Side-chain swaps in a nanobody against an EfeO-type cupredoxin-like protein

The target, an EfeO-type cupredoxin-like domain-containing protein: MTAAPATASPTVAVTDTPAPTETSAPVTETATPSPTNGGGQSVTIDLVAENVAFDTGTLTVPSGAEVTVSFDNRDSVPHNLAVYETVSADNPVFVGEIFSGPAQMTYTFTAPGEPGIYFFRCDVHPQQMTGDFIVE

The starting nanobody, numbered sequentially along its chain: QVQLQESGGGLVQPGGSLRLSCAASGSISSFFEVGWYRQAPGKQRELVAAIYDGGLTEYADSVKGRFTISRDNAKNTVYLQMNSLKPEDTAVYYCTAFSRRTRKGYWGQGTQVTVSS

The two are predicted to dock like this:
Amino acid sequence: MTAAPATASPTVAVTDTPAPTETSAPVTETATPSPTNGGGQSVTIDLVAENVAFDTGTLTVPSGAEVTVSFDNRDSVPHNLAVYETVSADNPVFVGEIFSGPAQMTYTFTAPGEPGIYFFRCDVHPQQMTGDFIVE
Amino acid sequence: QVQLQESGGGLVQPGGSLRLSCAASGSISSFFEVGWYRQAPGKQRELVAAIYDGGLTEYADSVKGRFTISRDNAKNTVYLQMNSLKPEDTAVYYCTAFSRRTRKGYWGQGTQVTVSS
């Protein structure tokens, strides 16, 4: 779970594994538009926080995808990425570790299976740093 | 269950100073962030200053060098020292706190600061 938050499993039946490690080499990739299988797709997203703002107001992933977010906090103040079912932030999908920058963090999580518009934000700056987390 | 109460607002001439205080009540075991926002008439609420767990501070560009945030953990109180006040600083000032445990922000009722000659 944590740092390159280990997703290691003792079960070896899974053939497709994200490699979440703390690396200095960011991976730049857009979400894949043609999913092979609803439950088996992986997507990598680059996200930047700078000047107390995300570099995008919209993140789009396939339903049920394994999401890897390469989060670059370019500010000295703390940020995270958190995803919620609605803007009320009562029901979390994923709550990333809060960390100060300049630094990078890799987050991994499974996207919701139900398509729809979800909500993402920085928990530390919930009025300034928000966006739509779209599950297709 | 956390209540925040601001004090110290008022009317002041340009170039003057005010010190805002925010006292927290109830069970406040750890706030990750405490801070101040302000809202001028017809404007959106904006961050003024914040202090984080560990002591790191953040200021809006418009107040850097003039405002100083501090906290007294023993008194559960956060302060905003506002110097060299300008008419543009006129707003209702709100104390805020963020609880990592509940993942929610808390807000005070606001205190009016008016900078006018």

All structures and outcomes described here were computed, and none was checked by experiment.

1. The first candidate put leucine in place of the nanobody's Tyr52 and aspartate in place of its Glu58, both in CDR2. Computed binding went down. Neither this candidate nor the starting design had a reliable placement on the target, so contacts could not explain the cost of losing the ring and shortening the acid. The starting design remained the incumbent, the best so far.

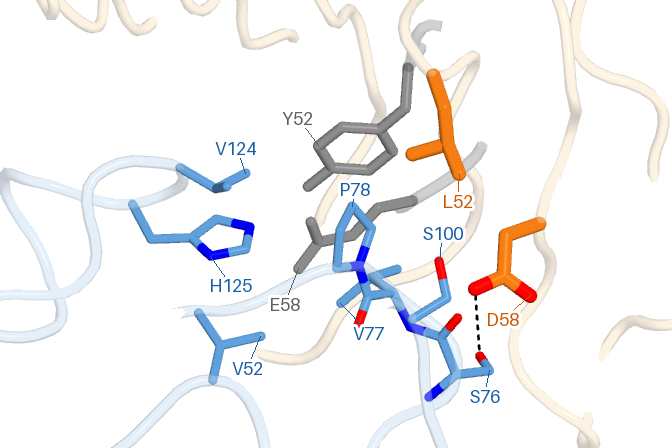
Leucine for Tyr52 and aspartate for Glu58 near target Val52, Val77, Pro78 and His125, with old side chains gray, new ones orange and target residues blue. The close-ups each come from a single predicted structure, whose polar contacts are dashed; the discussion ignores those that don't recur across predictions.

2. With isoleucine in place of Glu33 in CDR1 and valine in place of Tyr52 in CDR2, the modelled interface deteriorated. Both swaps traded a polar group for a branched hydrocarbon. The binding mode stayed uncertain, and neither swap could be blamed individually.

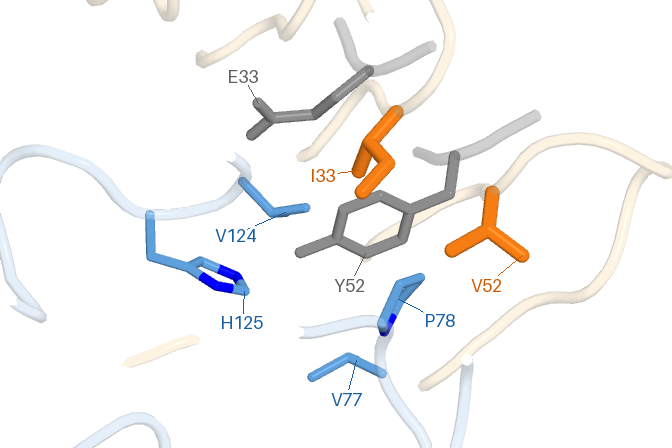
Isoleucine for Glu33 and valine for Tyr52, with target Val77, Pro78, Val124 and His125.

3. Serine went in place of both Phe32 in CDR1 and Tyr52 in CDR2. Predicted affinity decreased. Replacing two aromatic rings with small polar groups may have removed useful packing surface, though there were no trustworthy contacts to confirm it.

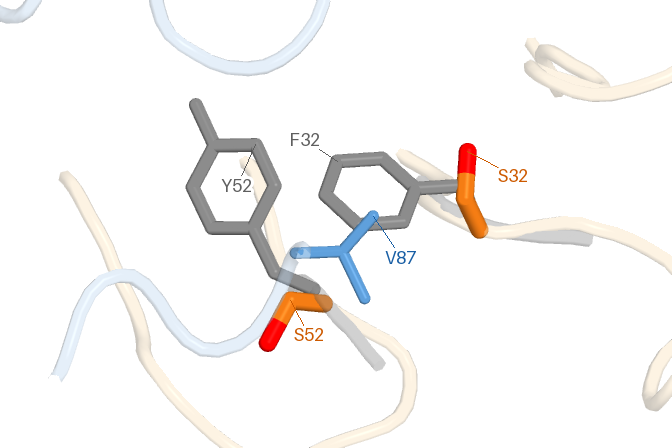
Serine for Phe32 and Tyr52, with the old binder laid onto the new pose and target Val87 drawn.

4. This candidate carried lysine in place of Glu33 in CDR1 and tryptophan in place of Thr57 in CDR2. Computed binding fell. The charge reversal and the added bulk left the nanobody still without a settled position, and both were dropped.

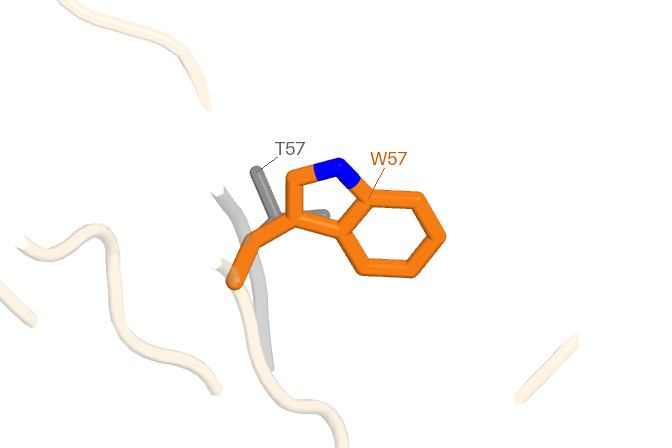
Tryptophan for Thr57, with the old binder laid onto the new pose and no target residue near enough to draw.

5. Methionine in place of Tyr52 was tried alone, and predicted affinity decreased. No dependable contacts were available, but the single swap suggested that a flexible hydrophobic chain could not stand in for tyrosine's ring and hydroxyl at this CDR2 position.

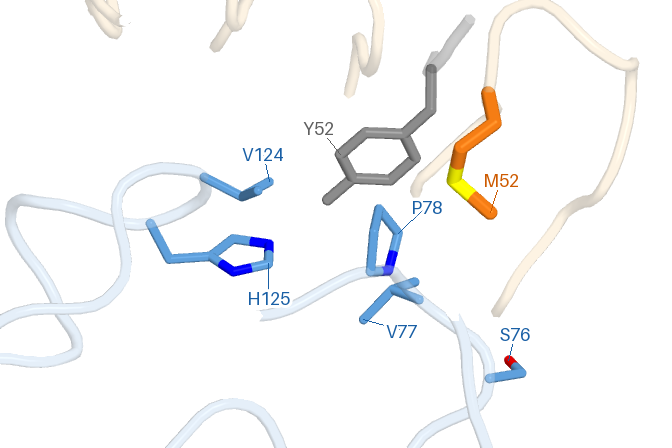
Methionine for Tyr52, with target Ser76, Val77, Pro78, Val124 and His125.

6. Next came leucine in place of Phe32 in CDR1 and asparagine in place of Phe98 in CDR3. The modelled interface deteriorated. One swap kept its position hydrophobic while the other made it polar, but with the docking still unresolved, their effects could not be separated.

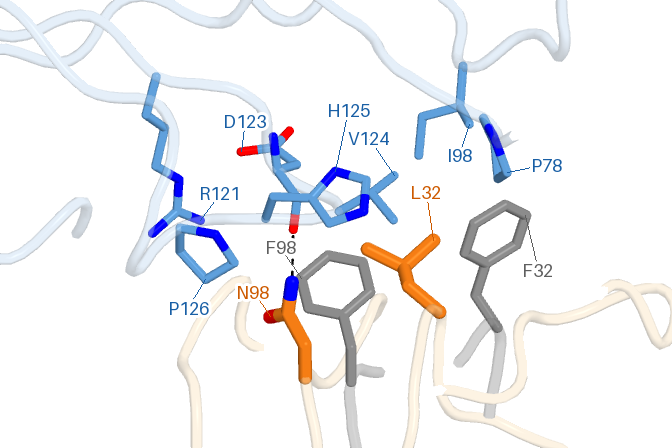
Leucine for Phe32 and asparagine for Phe98, with target Pro78, Ile98, Asp123 and Val124.

7. With tyrosine in place of Arg100 in CDR3, computed binding went down. The swap exchanged a long, positively charged chain for a neutral ring. Neither version docked convincingly, so the reason stayed unknown, and the starting design was still the incumbent.

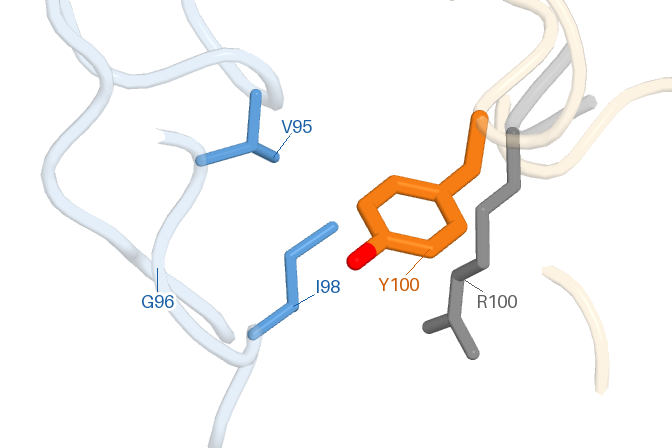
Tyrosine for Arg100, with target Val95, Gly96 and Ile98.

8. Two neighbours in CDR1 changed together, with leucine in place of Phe32 and arginine in place of Glu33. Predicted affinity increased, and a credible binding mode appeared. Leu32 lay against the target's Pro78 and Val124, a natural hydrophobic match, while Arg33 rested on the target's Val124 and His125. Leu32 had also been in candidate 6, so its value perhaps depended on the accompanying residues. Both swaps passed into the new incumbent.

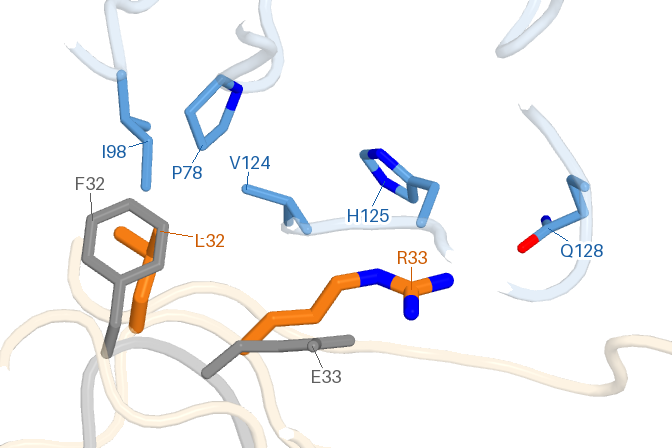
Leucine for Phe32 and arginine for Glu33, with target Pro78, Val124 and His125.

9. The swaps were leucine in place of Tyr52 in CDR2 and tyrosine in place of Phe98 in CDR3. Computed binding went down sharply. In the incumbent, Tyr52 had packed against the target's Val77 and Pro78 and hydrogen-bonded to its His125, while Phe98 had covered the target's Ile98, Asp123 and Val124. The candidate had no reliable pose. Removing a hydroxyl from a bonding site or adding one to a largely hydrophobic contact could each have been responsible.

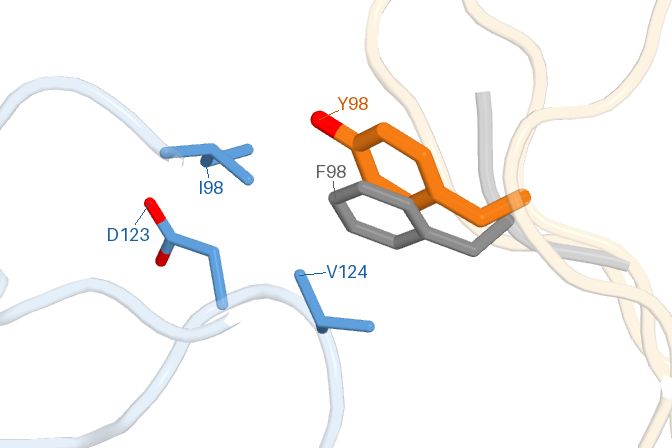
Tyrosine for Phe98, with the variant laid onto the earlier design's pose beside target Ile98, Asp123 and Val124.

10. Arginine in place of Tyr52, on its own, made the modelled interface deteriorate badly, and the binding mode became uncertain. Arginine can donate hydrogen bonds, but its charged, flexible chain probably could not reproduce the way a flat ring lay on the target's Val77 and Pro78 while reaching its His125.

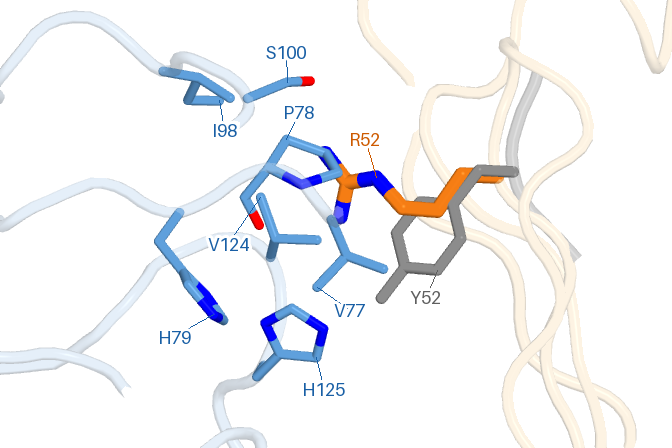
Arginine for Tyr52, with the variant laid onto the earlier design's pose beside target Val77, Pro78 and His125.

11. Threonine was put in place of Glu58 in CDR2. Predicted affinity decreased steeply, and no convincing placement remained. Glu58 had only grazed the target's Val52 and His125, so its contacts did not explain so large a loss. Its length or charge may have mattered in a less direct way.

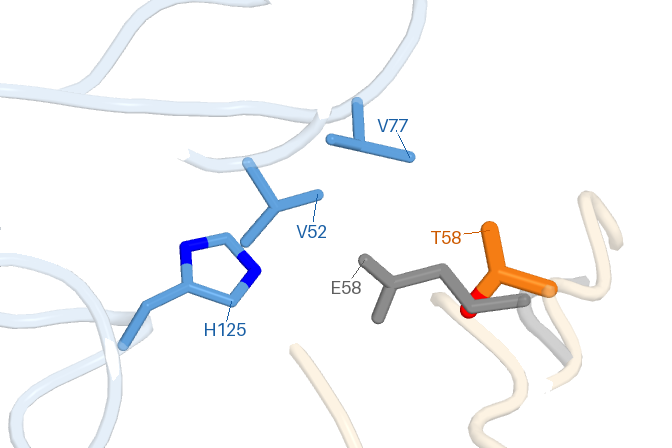
Threonine for Glu58, with the variant laid onto the earlier design's pose beside target Val52, Val77 and His125.

12. With tyrosine in place of Leu32 in CDR1, computed binding dropped far below the incumbent's. Leucine had fitted against the target's Pro78 and Val124, whereas the tyrosine version found no definite position. Since the poorly docked starting design had phenylalanine here, this spot plausibly suited a compact aliphatic chain better than a ring.

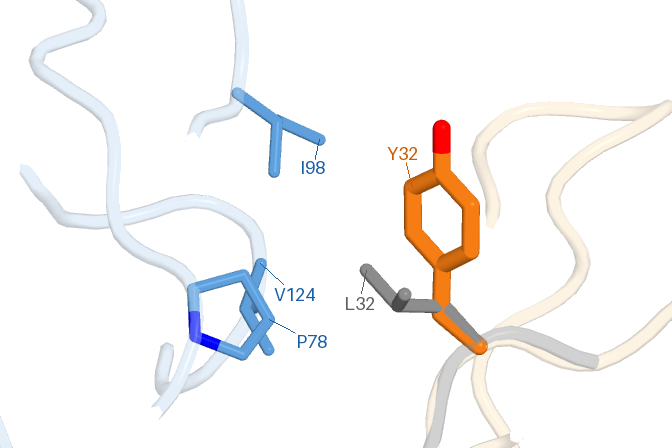
Tyrosine for Leu32, with the variant laid onto the earlier design's pose beside target Pro78, Ile98 and Val124.

13. This CDR2 candidate had lysine in place of Leu56 and leucine in place of Glu58. The modelled interface deteriorated severely. Leu56 had leaned on the target's Ser76 and Val77, and Glu58 had brushed its Val52 and His125, but afterwards the pose was unreliable. A charge may have been unwelcome at position 56, although candidate 11 suggested that losing Glu58 could have been enough.

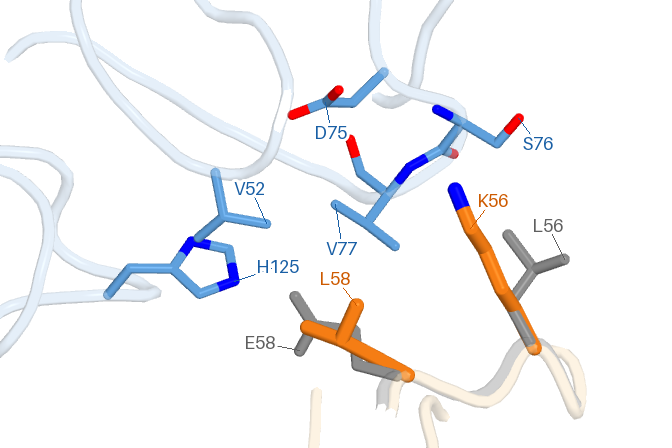
Lysine for Leu56 and leucine for Glu58, with the variant laid onto the earlier design's pose beside target Val52, Ser76, Val77 and His125.

14. Methionine in place of Arg33 in CDR1 was paired with tryptophan in place of Arg103 in CDR3. Predicted affinity increased, and the nanobody shifted on the target. Met33 kept the contact with the target's Val124 but gave up the one with His125. Where Arg103 had met only the target's Val95, Trp103 spread across Val95, Ile98 and Asp123 and hydrogen-bonded to Asp123. A broad ring bearing an NH donor seemed well suited to hydrophobic residues beside an acid, though neither swap was tested alone. This candidate became the incumbent.

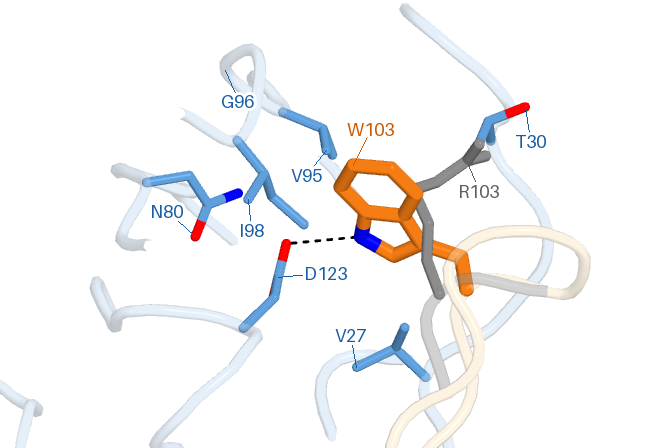
Tryptophan for Arg103, with the old binder laid onto the new pose beside target Val95, Ile98 and Asp123.

15. With isoleucine in place of Tyr52 in CDR2 and glutamate in place of Phe98 in CDR3, computed binding went down heavily and the docking lost its certainty. Isoleucine could not make tyrosine's hydrogen bond to the target's His125. Phe98 had sat on the target's Ile98 and Asp123, where glutamate would have brought a negative charge up to a hydrocarbon and another acid. Either swap could have done the damage.

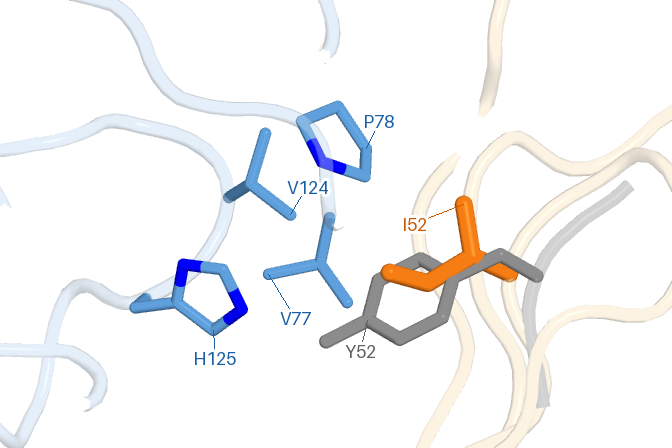
Isoleucine for Tyr52, with the variant laid onto the earlier design's pose beside target Val77, Pro78, Val124 and His125.

16. The candidate combined glycine in place of Tyr52 in CDR2 with threonine in place of Gly105 in CDR3. Predicted affinity decreased greatly. Glycine left no side chain to meet the target's Val77, Pro78 and His125. Gly105 had made no lasting contact, and without a dependable pose the threonine's role could not be read.

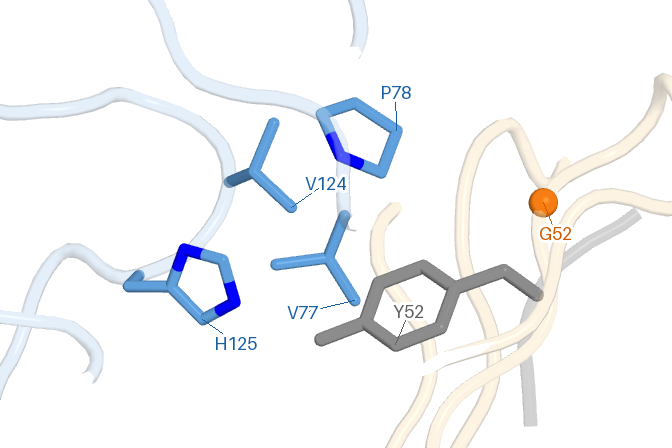
Glycine for Tyr52, with target Val77, Pro78, Val124 and His125.

17. Threonine in place of Gly105 was then tried alone. The modelled interface improved greatly. Thr105 packed against the target's Pro126, which glycine had not steadily reached, and its branched side chain may also have stiffened CDR3. In the nanobody's framework, the backbone of Leu47 gained a hydrogen bond to the target's Gln128, while Tyr37 lost its own to that residue. The swap joined the incumbent, and the comparison traced candidate 16's loss to the removal of Tyr52.

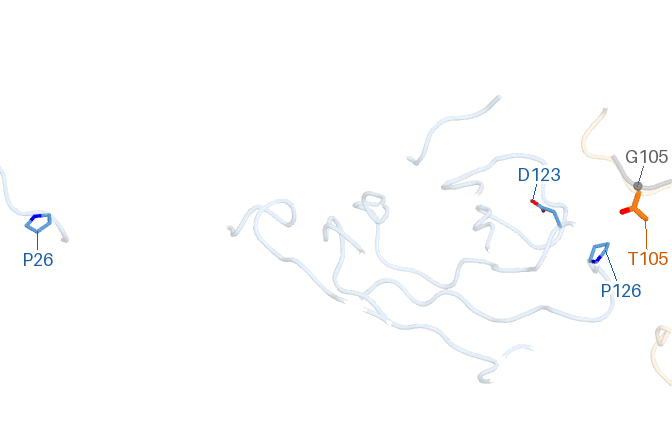
Threonine for Gly105, with target Pro26, Asp123 and Pro126.

18. Aspartate went in place of Tyr52 in CDR2 and leucine in place of Trp103 in CDR3. Computed binding fell steeply. Tyr52 had packed against the target's Val77, Pro78 and His125 and hydrogen-bonded to the histidine, but Asp52 scarcely reached Pro78. Leu103 retained the target's Val95 and lost Ile98 and Asp123, hydrogen bond included. Elsewhere, the nanobody's Leu32, Leu47 and Thr105 lost their links to the target's Val124, Gln128 and Pro126, respectively. Its Met33 now touched the target's Pro78, and its Tyr37 and Glu58 hydrogen-bonded to the target's Gln128 and His125, but these gains apparently could not make up for the losses. The incumbent stood.

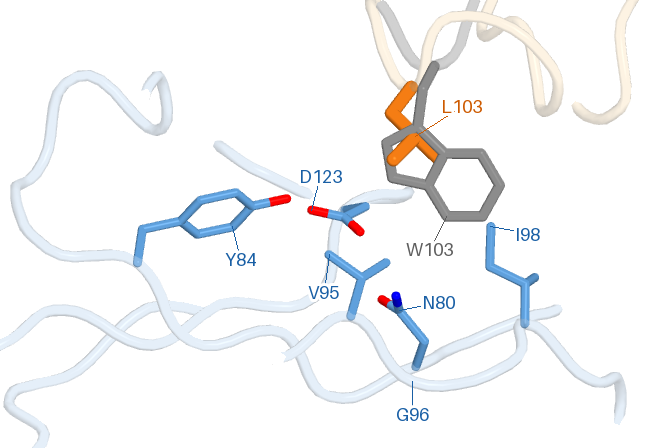
Leucine for Trp103, with target Val95, Ile98 and Asp123 among the residues drawn.

The best design overall was candidate 17, which carried Leu32, Met33, Trp103 and Thr105. It had a confidently modelled interface and far better predicted binding than the start.

Its sequence: QVQLQESGGGLVQPGGSLRLSCAASGSISSFLMVGWYRQAPGKQRELVAAIYDGGLTEYADSVKGRFTISRDNAKNTVYLQMNSLKPEDTAVYYCTAFSRRTWKTYWGQGTQVTVSS

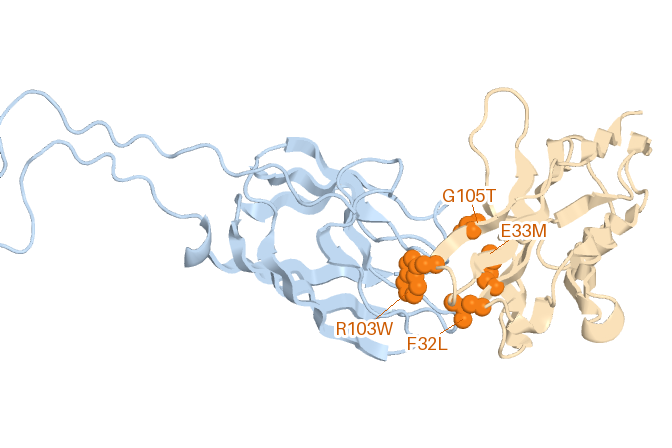
The whole final complex, with the target pale blue, the nanobody pale orange and the side chains that differ from the start as orange spheres.

Taken together, the predictions favored hydrophobic packing on a site made mostly of target loops, supported by well-placed hydrogen bonds. The clearest preference was for tyrosine at binder position 52, lying on the target's Val77 and Pro78 and bonding to its His125. In CDR1, they favored leucine at 32 against the target's Pro78, Ile98 and Val124, with methionine at 33 also on Val124. In CDR3, the favored set was phenylalanine at 98 over the target's Ile98, Asp123 and Val124, tryptophan at 103 spanning Val95, Ile98 and Asp123, and threonine at 105 on Pro126. Of the four swaps kept, only the threonine's benefit was shown in isolation.

Around that core, the best model retained the binder's Leu56, Glu58 and Arg100 against the target's Ser76, Val52 and Ile98, respectively. The framework contributed too, with Tyr37 and Trp107 on the target's Gln127 and Leu47 on its Gln128.

The predictions argued against replacing the binder's Tyr52 with anything tried, placing an aromatic ring at 32, or giving up Glu58 because its contacts looked minor. More tentatively, since those swaps came in pairs, they also disfavored polar groups at 98, a positive charge at 56 and a smaller side chain at 103.